Q: The target is a MarR family winged helix-turn-helix transcriptional regulator from Eubacteriales.

Target sequence: MEQRESLLLWNLKKVNLELESVINGLLEDLGLTASQGAVLIYVLQNQETAICSAEIHRNFGIARPTVSNLLKKLRQKGYIQFENCPHDDRQKMILATPKGAGVKAALDIRIKSMEQELLRDVTDEEEKKMFECFNKLEQNLRTYKIGRK

Starting minibinder: MSMEEILEAFLQQSRDYLSVLLRRYGPYGIVTAEELKRDYERAKAELEKAYREARSPEELERRLSELNLRSFEELEARAQRRAAEYRRRKGR

Predicted complex (target, then binder):
């Protein structure tokens, strides 16, 4: 019987840090960290809409300076570019470059393979329950943030 | 992953990229769906040739990545060149 000795949030942090370390290794030959890869995938999945740093900040729940640094690194490496909105020259869209689009399949293959290993011995029902719990946790955190002014 | 699954991932990557180009440049007439379909068939032939020649999944991934990157850069450059011409004619 496993005994719960600490708060759940520390276990979440521990698993996330270990996962990030593994993914950093998987993406090293592409010159990407786990965070950079995640942001690039998000950009690639949302090419049909205007994407700005605020949207990335909301989606990943990370600080705006961190988002700015990740985007700066991706641009420096040639994976993304900024363009003016067609109807408003003062706004910037974040778009994948051909280099960014060109690594999508490799990223997808490696992340899918790692996820299959991560979920070894995890049943489909357990995975479904985990998604349900994560959705609730995310919503509770958003509600907590709104209630604090 | 099998060699077939790797090939399919890069074929899908090519189709996805062409959809992005059509969305960005199609409304202006800079590219057309017919033109991009021909571009896809040429890219597909190169990817399938690499699939037949590669001796390992690792070699296949590297070759398909290089082919798609080169193809995407060429298509983007063509589209951007045409977009610049379009804007000069319309941006008085």
């Amino acid at each position: 019987m496993e005994q719960r000795e600490s708060l759940l949030l520390w276990n979440l942090k521990k698993v996330n840090l270990e996962l990030e370390s593994v993914i950093n290794g998987l993406l090293e030959d592409l010159g990407l960290t786990a965070s950079q890869g995640a942001v690039l995938i998000y950009v690639l999945q949302n090419q049909e809409t205007a994407i700005c740093s605020a949207e990335i900040h909301r989606n990943f729940g990370i600080a705006r300076p961190t988002v700015s640094n990740l985007l700066k690194k991706l641009r420096q490496k040639g994976y993304i570019q900024f363009e003016n909105c067609p109807h408003d020259d003062r706004q910037k869209m974040i778009l994948a470059t051909p280099k960014g689009a060109g690594v999508k399949a490799a990223l997808d293959i490696r992340i899918k393979s790692m996820e299959q290993e991560l979920l070894r011995d995890v049943t489909d029902e357990e995975e479904k329950k985990m998604f349900e719990c994560f959705n609730k946790l995310e919503q509770n955190l958003r509600t907590y943030k709104i209630g604090r002014k | 992953m099998s060699m077939e699954e790797i090939l399919e991932a890069f074929l899908q990557q090519s189709r996805d990229y062409l959809s992005v180009l059509l969305r960005r440049y199609g409304p202006y007439g800079i590219v057309t769906a017919e033109e991009l379909k021909r571009d896809y068939e040429r890219a597909k032939a190169e990817l399938e040739k690499a699939y037949r020649e590669a001796r390992s999944p690792e070699e296949l991934e590297r070759r398909l990545s290089e082919l798609n990157l080169r193809s995407f850069e060429e298509l983007e450059a063509r589209a951007q060149r045409r977009a610049a011409e379009y804007r000069r004619r319309k941006g008085r």

A: All structures and outcomes here come from comparing computed predictions, not from measurements.

Q: Binder M1 touches target I109, E61 meets target A106 and R110, and L69 meets target K99. Is M1R/E61L/L69D better, worse or a tie?

A: Predicted worse, with no reliable placement on the target. Losing the R110 salt bridge or charging two hydrophobic contacts could be responsible.

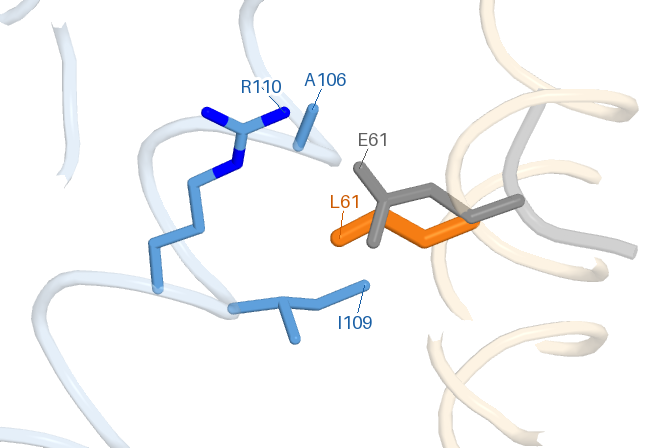
E61L beside target A106, I109 and R110, with the old side chain gray, the new one orange and target residues blue. Each close-up shows one of several predicted models, with close polar atoms joined by dashes; only those that persist from model to model count as bonds in the text.

Q: Binder Q13 hydrogen-bonds to the target backbone at A101 and G102, Y17 touches target A101, and E73 meets target P98. Is Q13V/Y17F/E73F worth synthesizing?

A: Probably not; predicted binding is about unchanged. V13 trades those bonds for contact with target K104 and A105, F17 keeps A101, and F73 spans P98 and K99. Gains and losses may cancel.

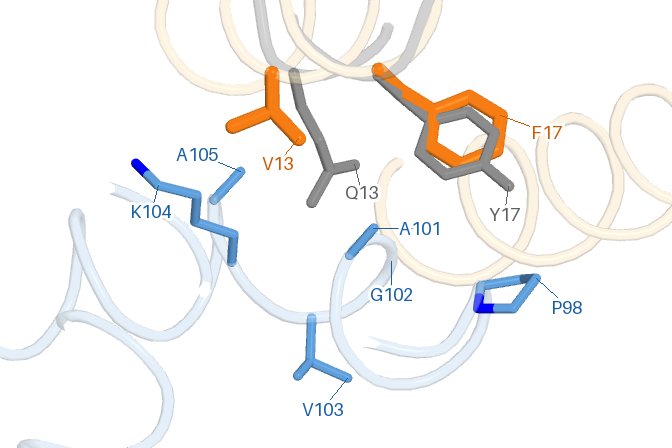
Q13V/Y17F near target A101, G102, K104 and A105.

Q: Binder A9 touches target I109, F72 covers target P98, A101 and G102, and E76 also meets P98. What does A9L/F72K/E76R do?

A: It greatly impairs predicted binding, leaving no dependable docking. A charged lysine probably suits F72's nonpolar patch poorly, though the other swaps may contribute.

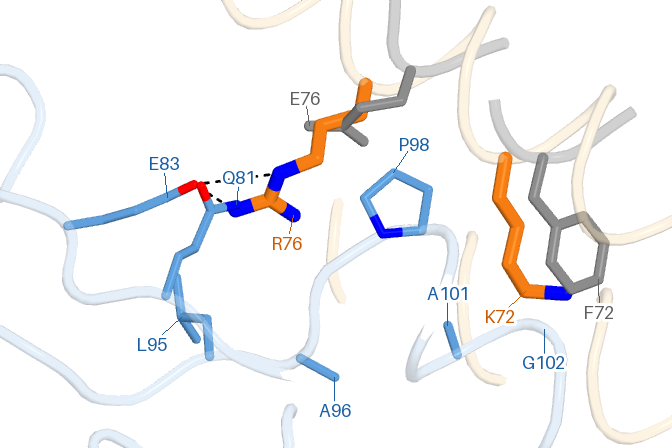
F72K/E76R near target Q81, P98, A101 and G102.

Q: How does E73T rank, changing only that helix 3 contact with target P98?

A: A predicted tie. Threonine just grazes the proline, suggesting that this contact contributes little.

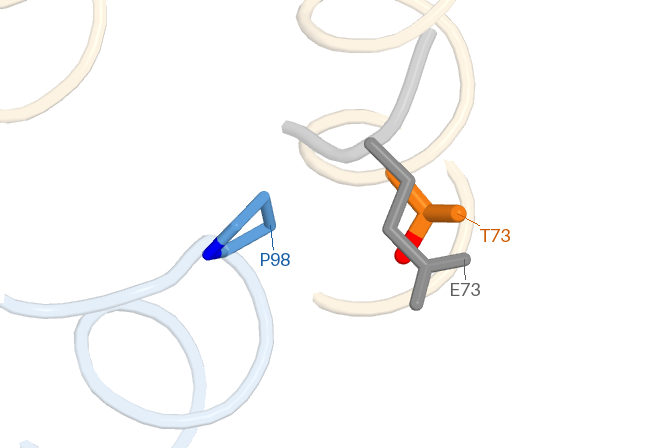
E73T beside target P98.

Q: Binder Q13, on helix 1, lies against target G102 and A105 besides making its backbone bonds. Is Q13S worth making?

A: Likely yes: predicted binding is far better, and this becomes the template. Serine gives up the bonds and only brushes target A101, K104 and A105. Those contacts don't explain the gain, but a smaller residue may let the helices settle together.

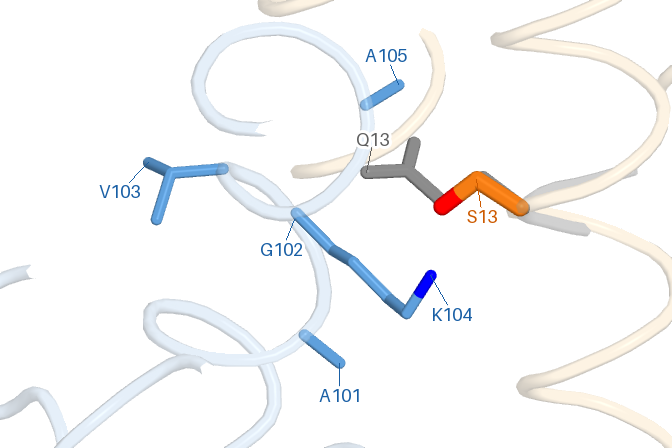
Q13S facing target A101, G102, K104 and A105.

Q: Binder M1 now touches target I109 and K112, and F10 touches target A105, A106 and I109. What does M1P/F10Y do?

A: It enhances predicted binding, and both swaps are kept. P1 retains target I109, and Y10 retains A105 and I109. Binder R24 regains a salt bridge to target E83, while binder E61 loses A106 and R110. The binder may sit slightly differently, but neither swap can be credited alone.

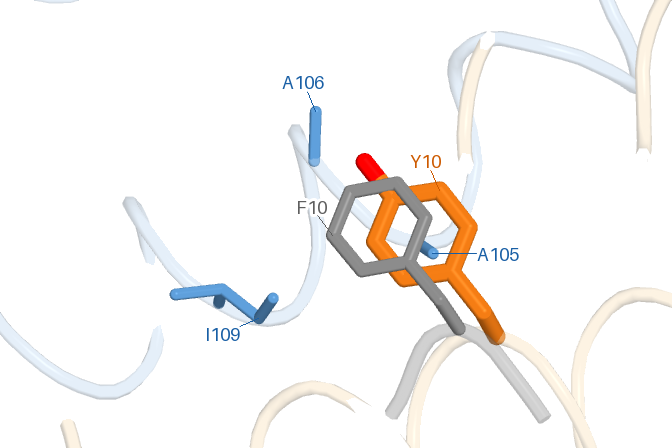
F10Y beside target A105, A106 and I109.

Q: Binder L69, on helix 3, rests against target K99. Better, worse or tie for L69A?

A: Worse in the prediction. Alanine makes no lasting target contact, probably being too short to reach the lysine's hydrocarbon stem.

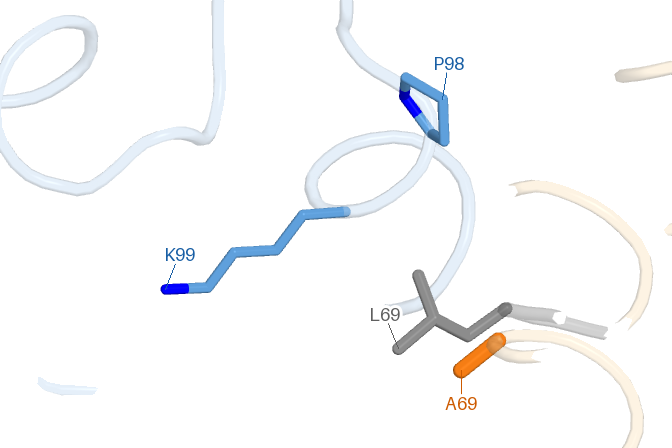
L69A near target P98 and K99.

Q: Binder Y28 has no stable contact, while L69 and E73 touch target K99 and P98. Is Y28W/L69I/E73M worth synthesizing?

A: Probably not; modelled binding is similar. W28 stays unengaged, I69 touches target K99 and G102, and M73 keeps P98. Binder Y10 gains a bond to the target's A106 backbone and binder E61 recovers its R110 bridge, without net benefit. Isoleucine plausibly preserves the bulk that alanine lacks.

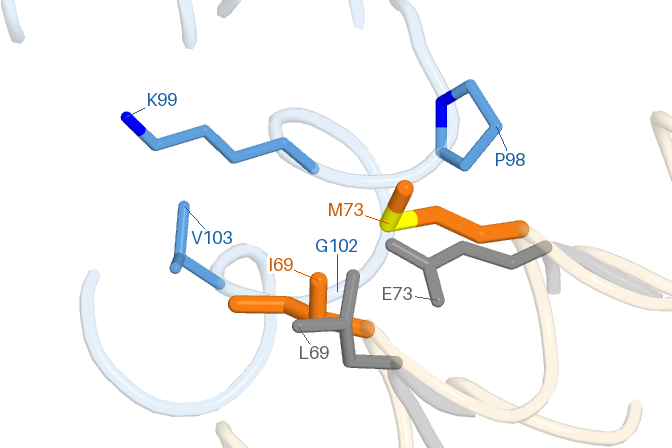
L69I/E73M near target P98, K99 and G102.

Q: Binder Y17 leans on target A101, and binder Q80 has no regular partner. What does Y17L/Q80K do?

A: It sharply impairs predicted binding, and no convincing complex forms. Leucine may cover A101 less well than a flat ring, though the new lysine could also matter.

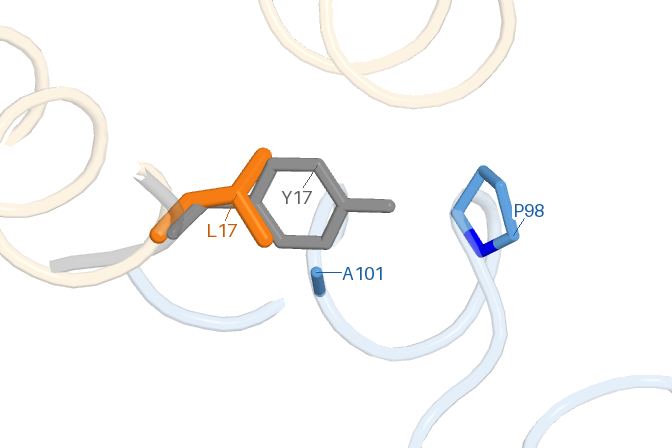
Y17L laid onto the earlier design's pose, near target P98 and A101.

Q: How does E73K rank, reversing the binder's charge beside target P98?

A: A computed tie. Lysine still touches the proline, which has no charge to favor either sign.

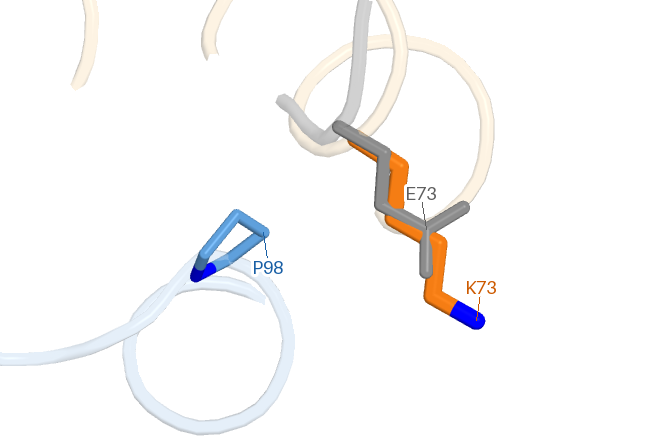
E73K beside target P98.

Q: Binder D16, on helix 1, forms a salt bridge with target K104. Is D16E worth making?

A: Probably not; expected binding is about the same. The longer glutamate keeps the bridge and also lies against K104, so either acid seems adequate.

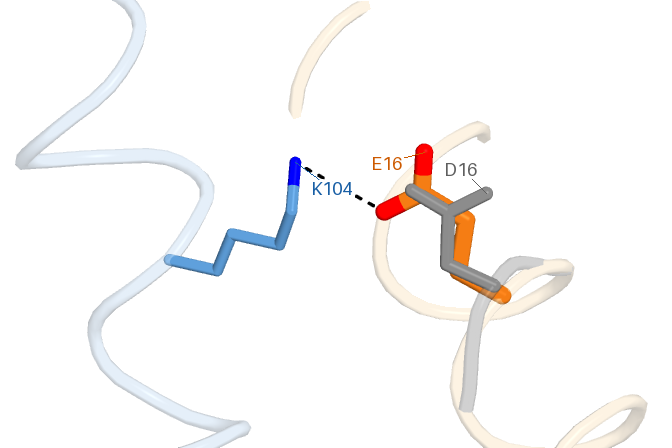
D16E beside target K104.

Q: Binder S14 has no persistent contact, R23 forms a salt bridge with target E48, and E76 touches target P98. What does S14L/R23Y/E76Y do?

A: It enhances predicted binding and becomes the template. Y23 lies against target E48 and hydrogen-bonds to its backbone, while Y76 keeps P98 and bonds to target Q81. Both tyrosines combine a broad surface with a polar tip. L14 stays off the target but might stabilize helix 1. Their separate contributions are unknown.

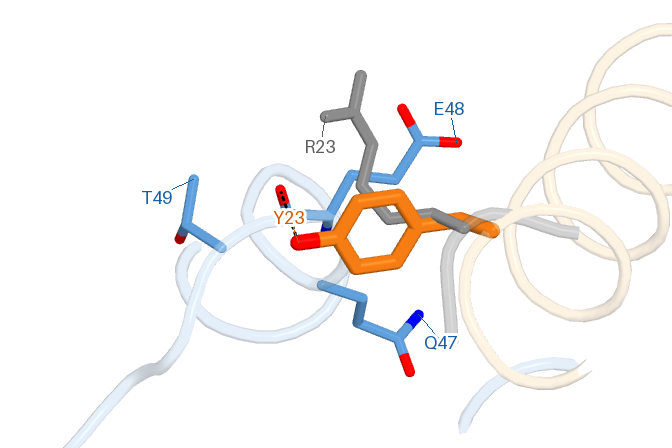
R23Y beside target Q47, E48 and T49.

Q: Binder S13 now sits against target A105. Better, worse or tie for S13Y?

A: Far worse, by prediction. Tyrosine touches target K104, A105 and D108, hydrogen-bonding to the last. Binder A9 loses target I109 and binder D16 loses its bridge, while binder Y25 and Y28 pick up target E83, P86 and H87. The ring probably displaces helix 1, which the new contacts fail to offset.

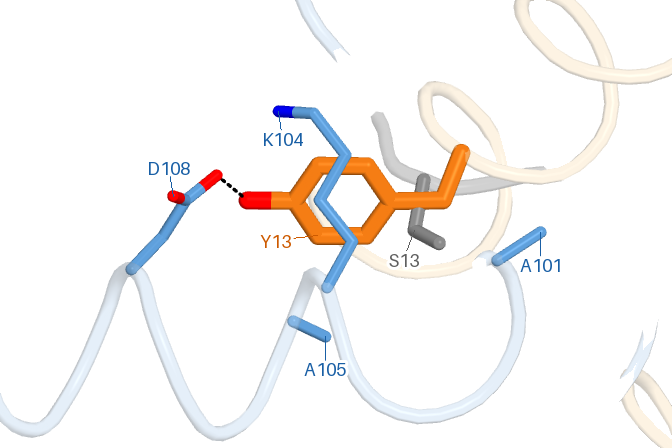
S13Y near target K104, A105 and D108.

Q: Binder R24 pairs with target E83, F72 covers target P98, A101 and G102, and E73 skims P98. Is R24K/F72Y/E73A worth synthesizing?

A: No, it is predicted to bind far worse. K24 loses the salt bridge and meets target Q47, M93 and L95, while binder Y25 and Y28 reach target P86, with Y25 also bonding to E83. Y72 and A73 keep the earlier contacts. The lost bridge or a poorly accommodated hydroxyl at 72 could explain the drop.

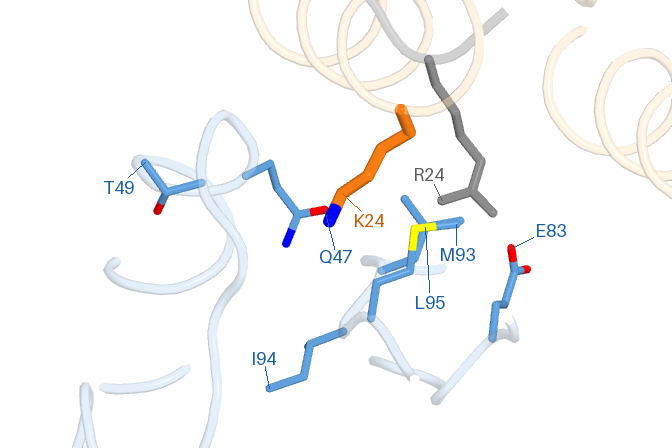
R24K near target Q47, E83, M93 and L95.

Q: Binder P1 touches target I109, S19 hydrogen-bonds to target E48, and F72 covers the same patch. What does P1K/S19E/F72Q do?

A: It severely impairs modelled binding, leaving the placement uncertain. Glutamate may repel target E48, and glutamine removes the aromatic cover, but no single cause is isolated.

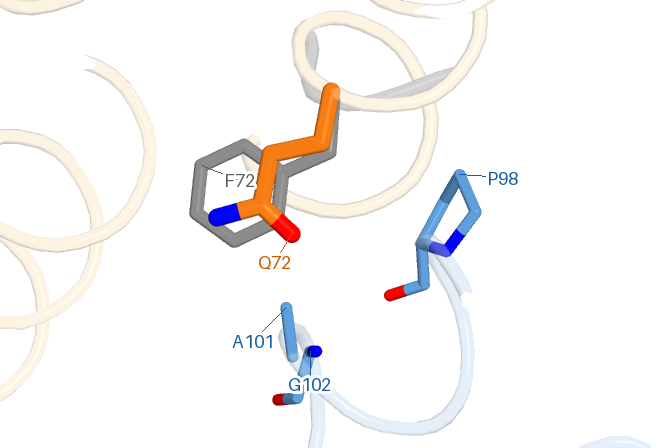
F72Q near target P98, A101 and G102.

Q: Binder E73 only brushes target P98. How does E73Y rank?

A: A predicted tie. Tyrosine makes fuller contact with P98, but extra surface here apparently adds little.

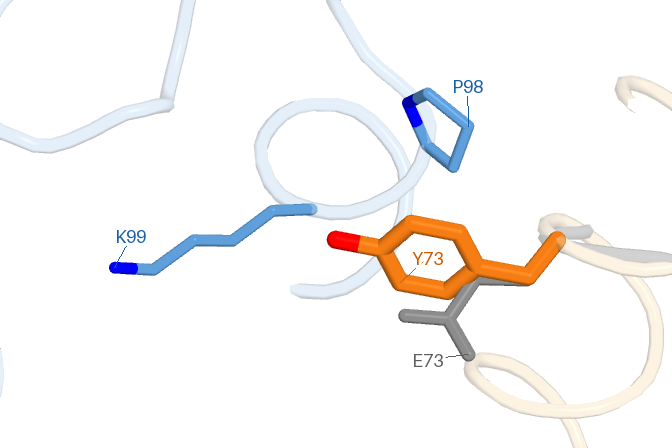
E73Y near target P98 and K99.

Q: Binder I6 and S13 rest against target I109 and A105. Is I6N/S13P worth making?

A: No, expected binding is far worse, with no trustworthy bound arrangement. Asparagine removes a hydrophobic partner for I109, and proline may kink helix 1.

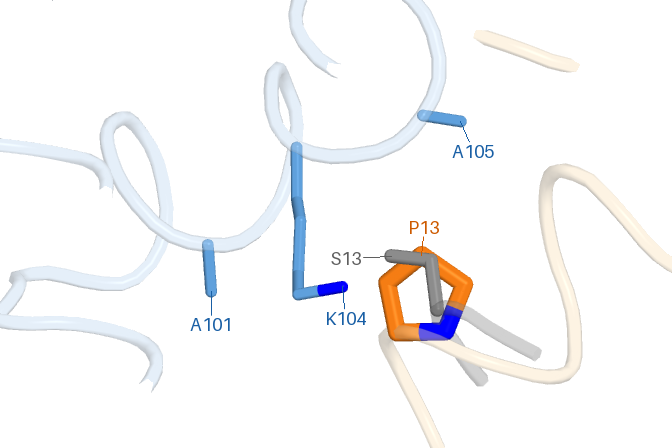
S13P near target A101, K104 and A105.

Q: Which design is best overall?

A: The one carrying M1P/F10Y/Q13S/S14L/R23Y/E76Y. It is predicted to bind far better than the start, with a confidently modelled interface.

Its sequence: PSMEEILEAYLQSLRDYLSVLLYRYGPYGIVTAEELKRDYERAKAELEKAYREARSPEELERRLSELNLRSFEELYARAQRRAAEYRRRKGR

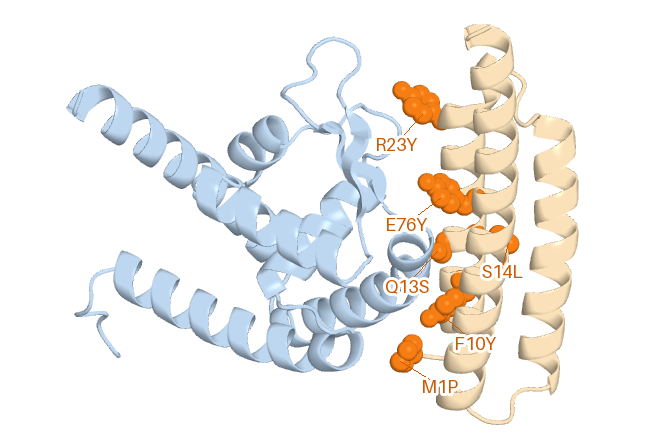
The final complex, with the target pale blue, the binder pale orange and side chains differing from the start as orange spheres.

Q: What does this target want from a binder?

A: The predictions favor nonpolar cover along the target's helix: binder P1, I6, A9 and Y10 around target I109, Y17 on target A101, and F72 over target P98, A101 and G102. Serine at binder position 13, facing target A105, gives the only gain traced to a single swap.

Around that core, they favor an acid at binder 16 for target K104, arginine at 24 for target E83, and hydrogen bonds from S19 and Y23 to target E48 and from Y76 to target Q81. Most of those positions change only in combination, so their roles are less certain. Binder 69 seems to prefer hydrophobic bulk, despite having no steady contact in the final complex, while 73 tolerates varied side chains.

The predictions argue against a large ring at 13 or alanine at 69. More tentatively, they disfavor proline within helix 1, polar replacements at 6 and 72, and losing the ring at 17 or the arginine at 24.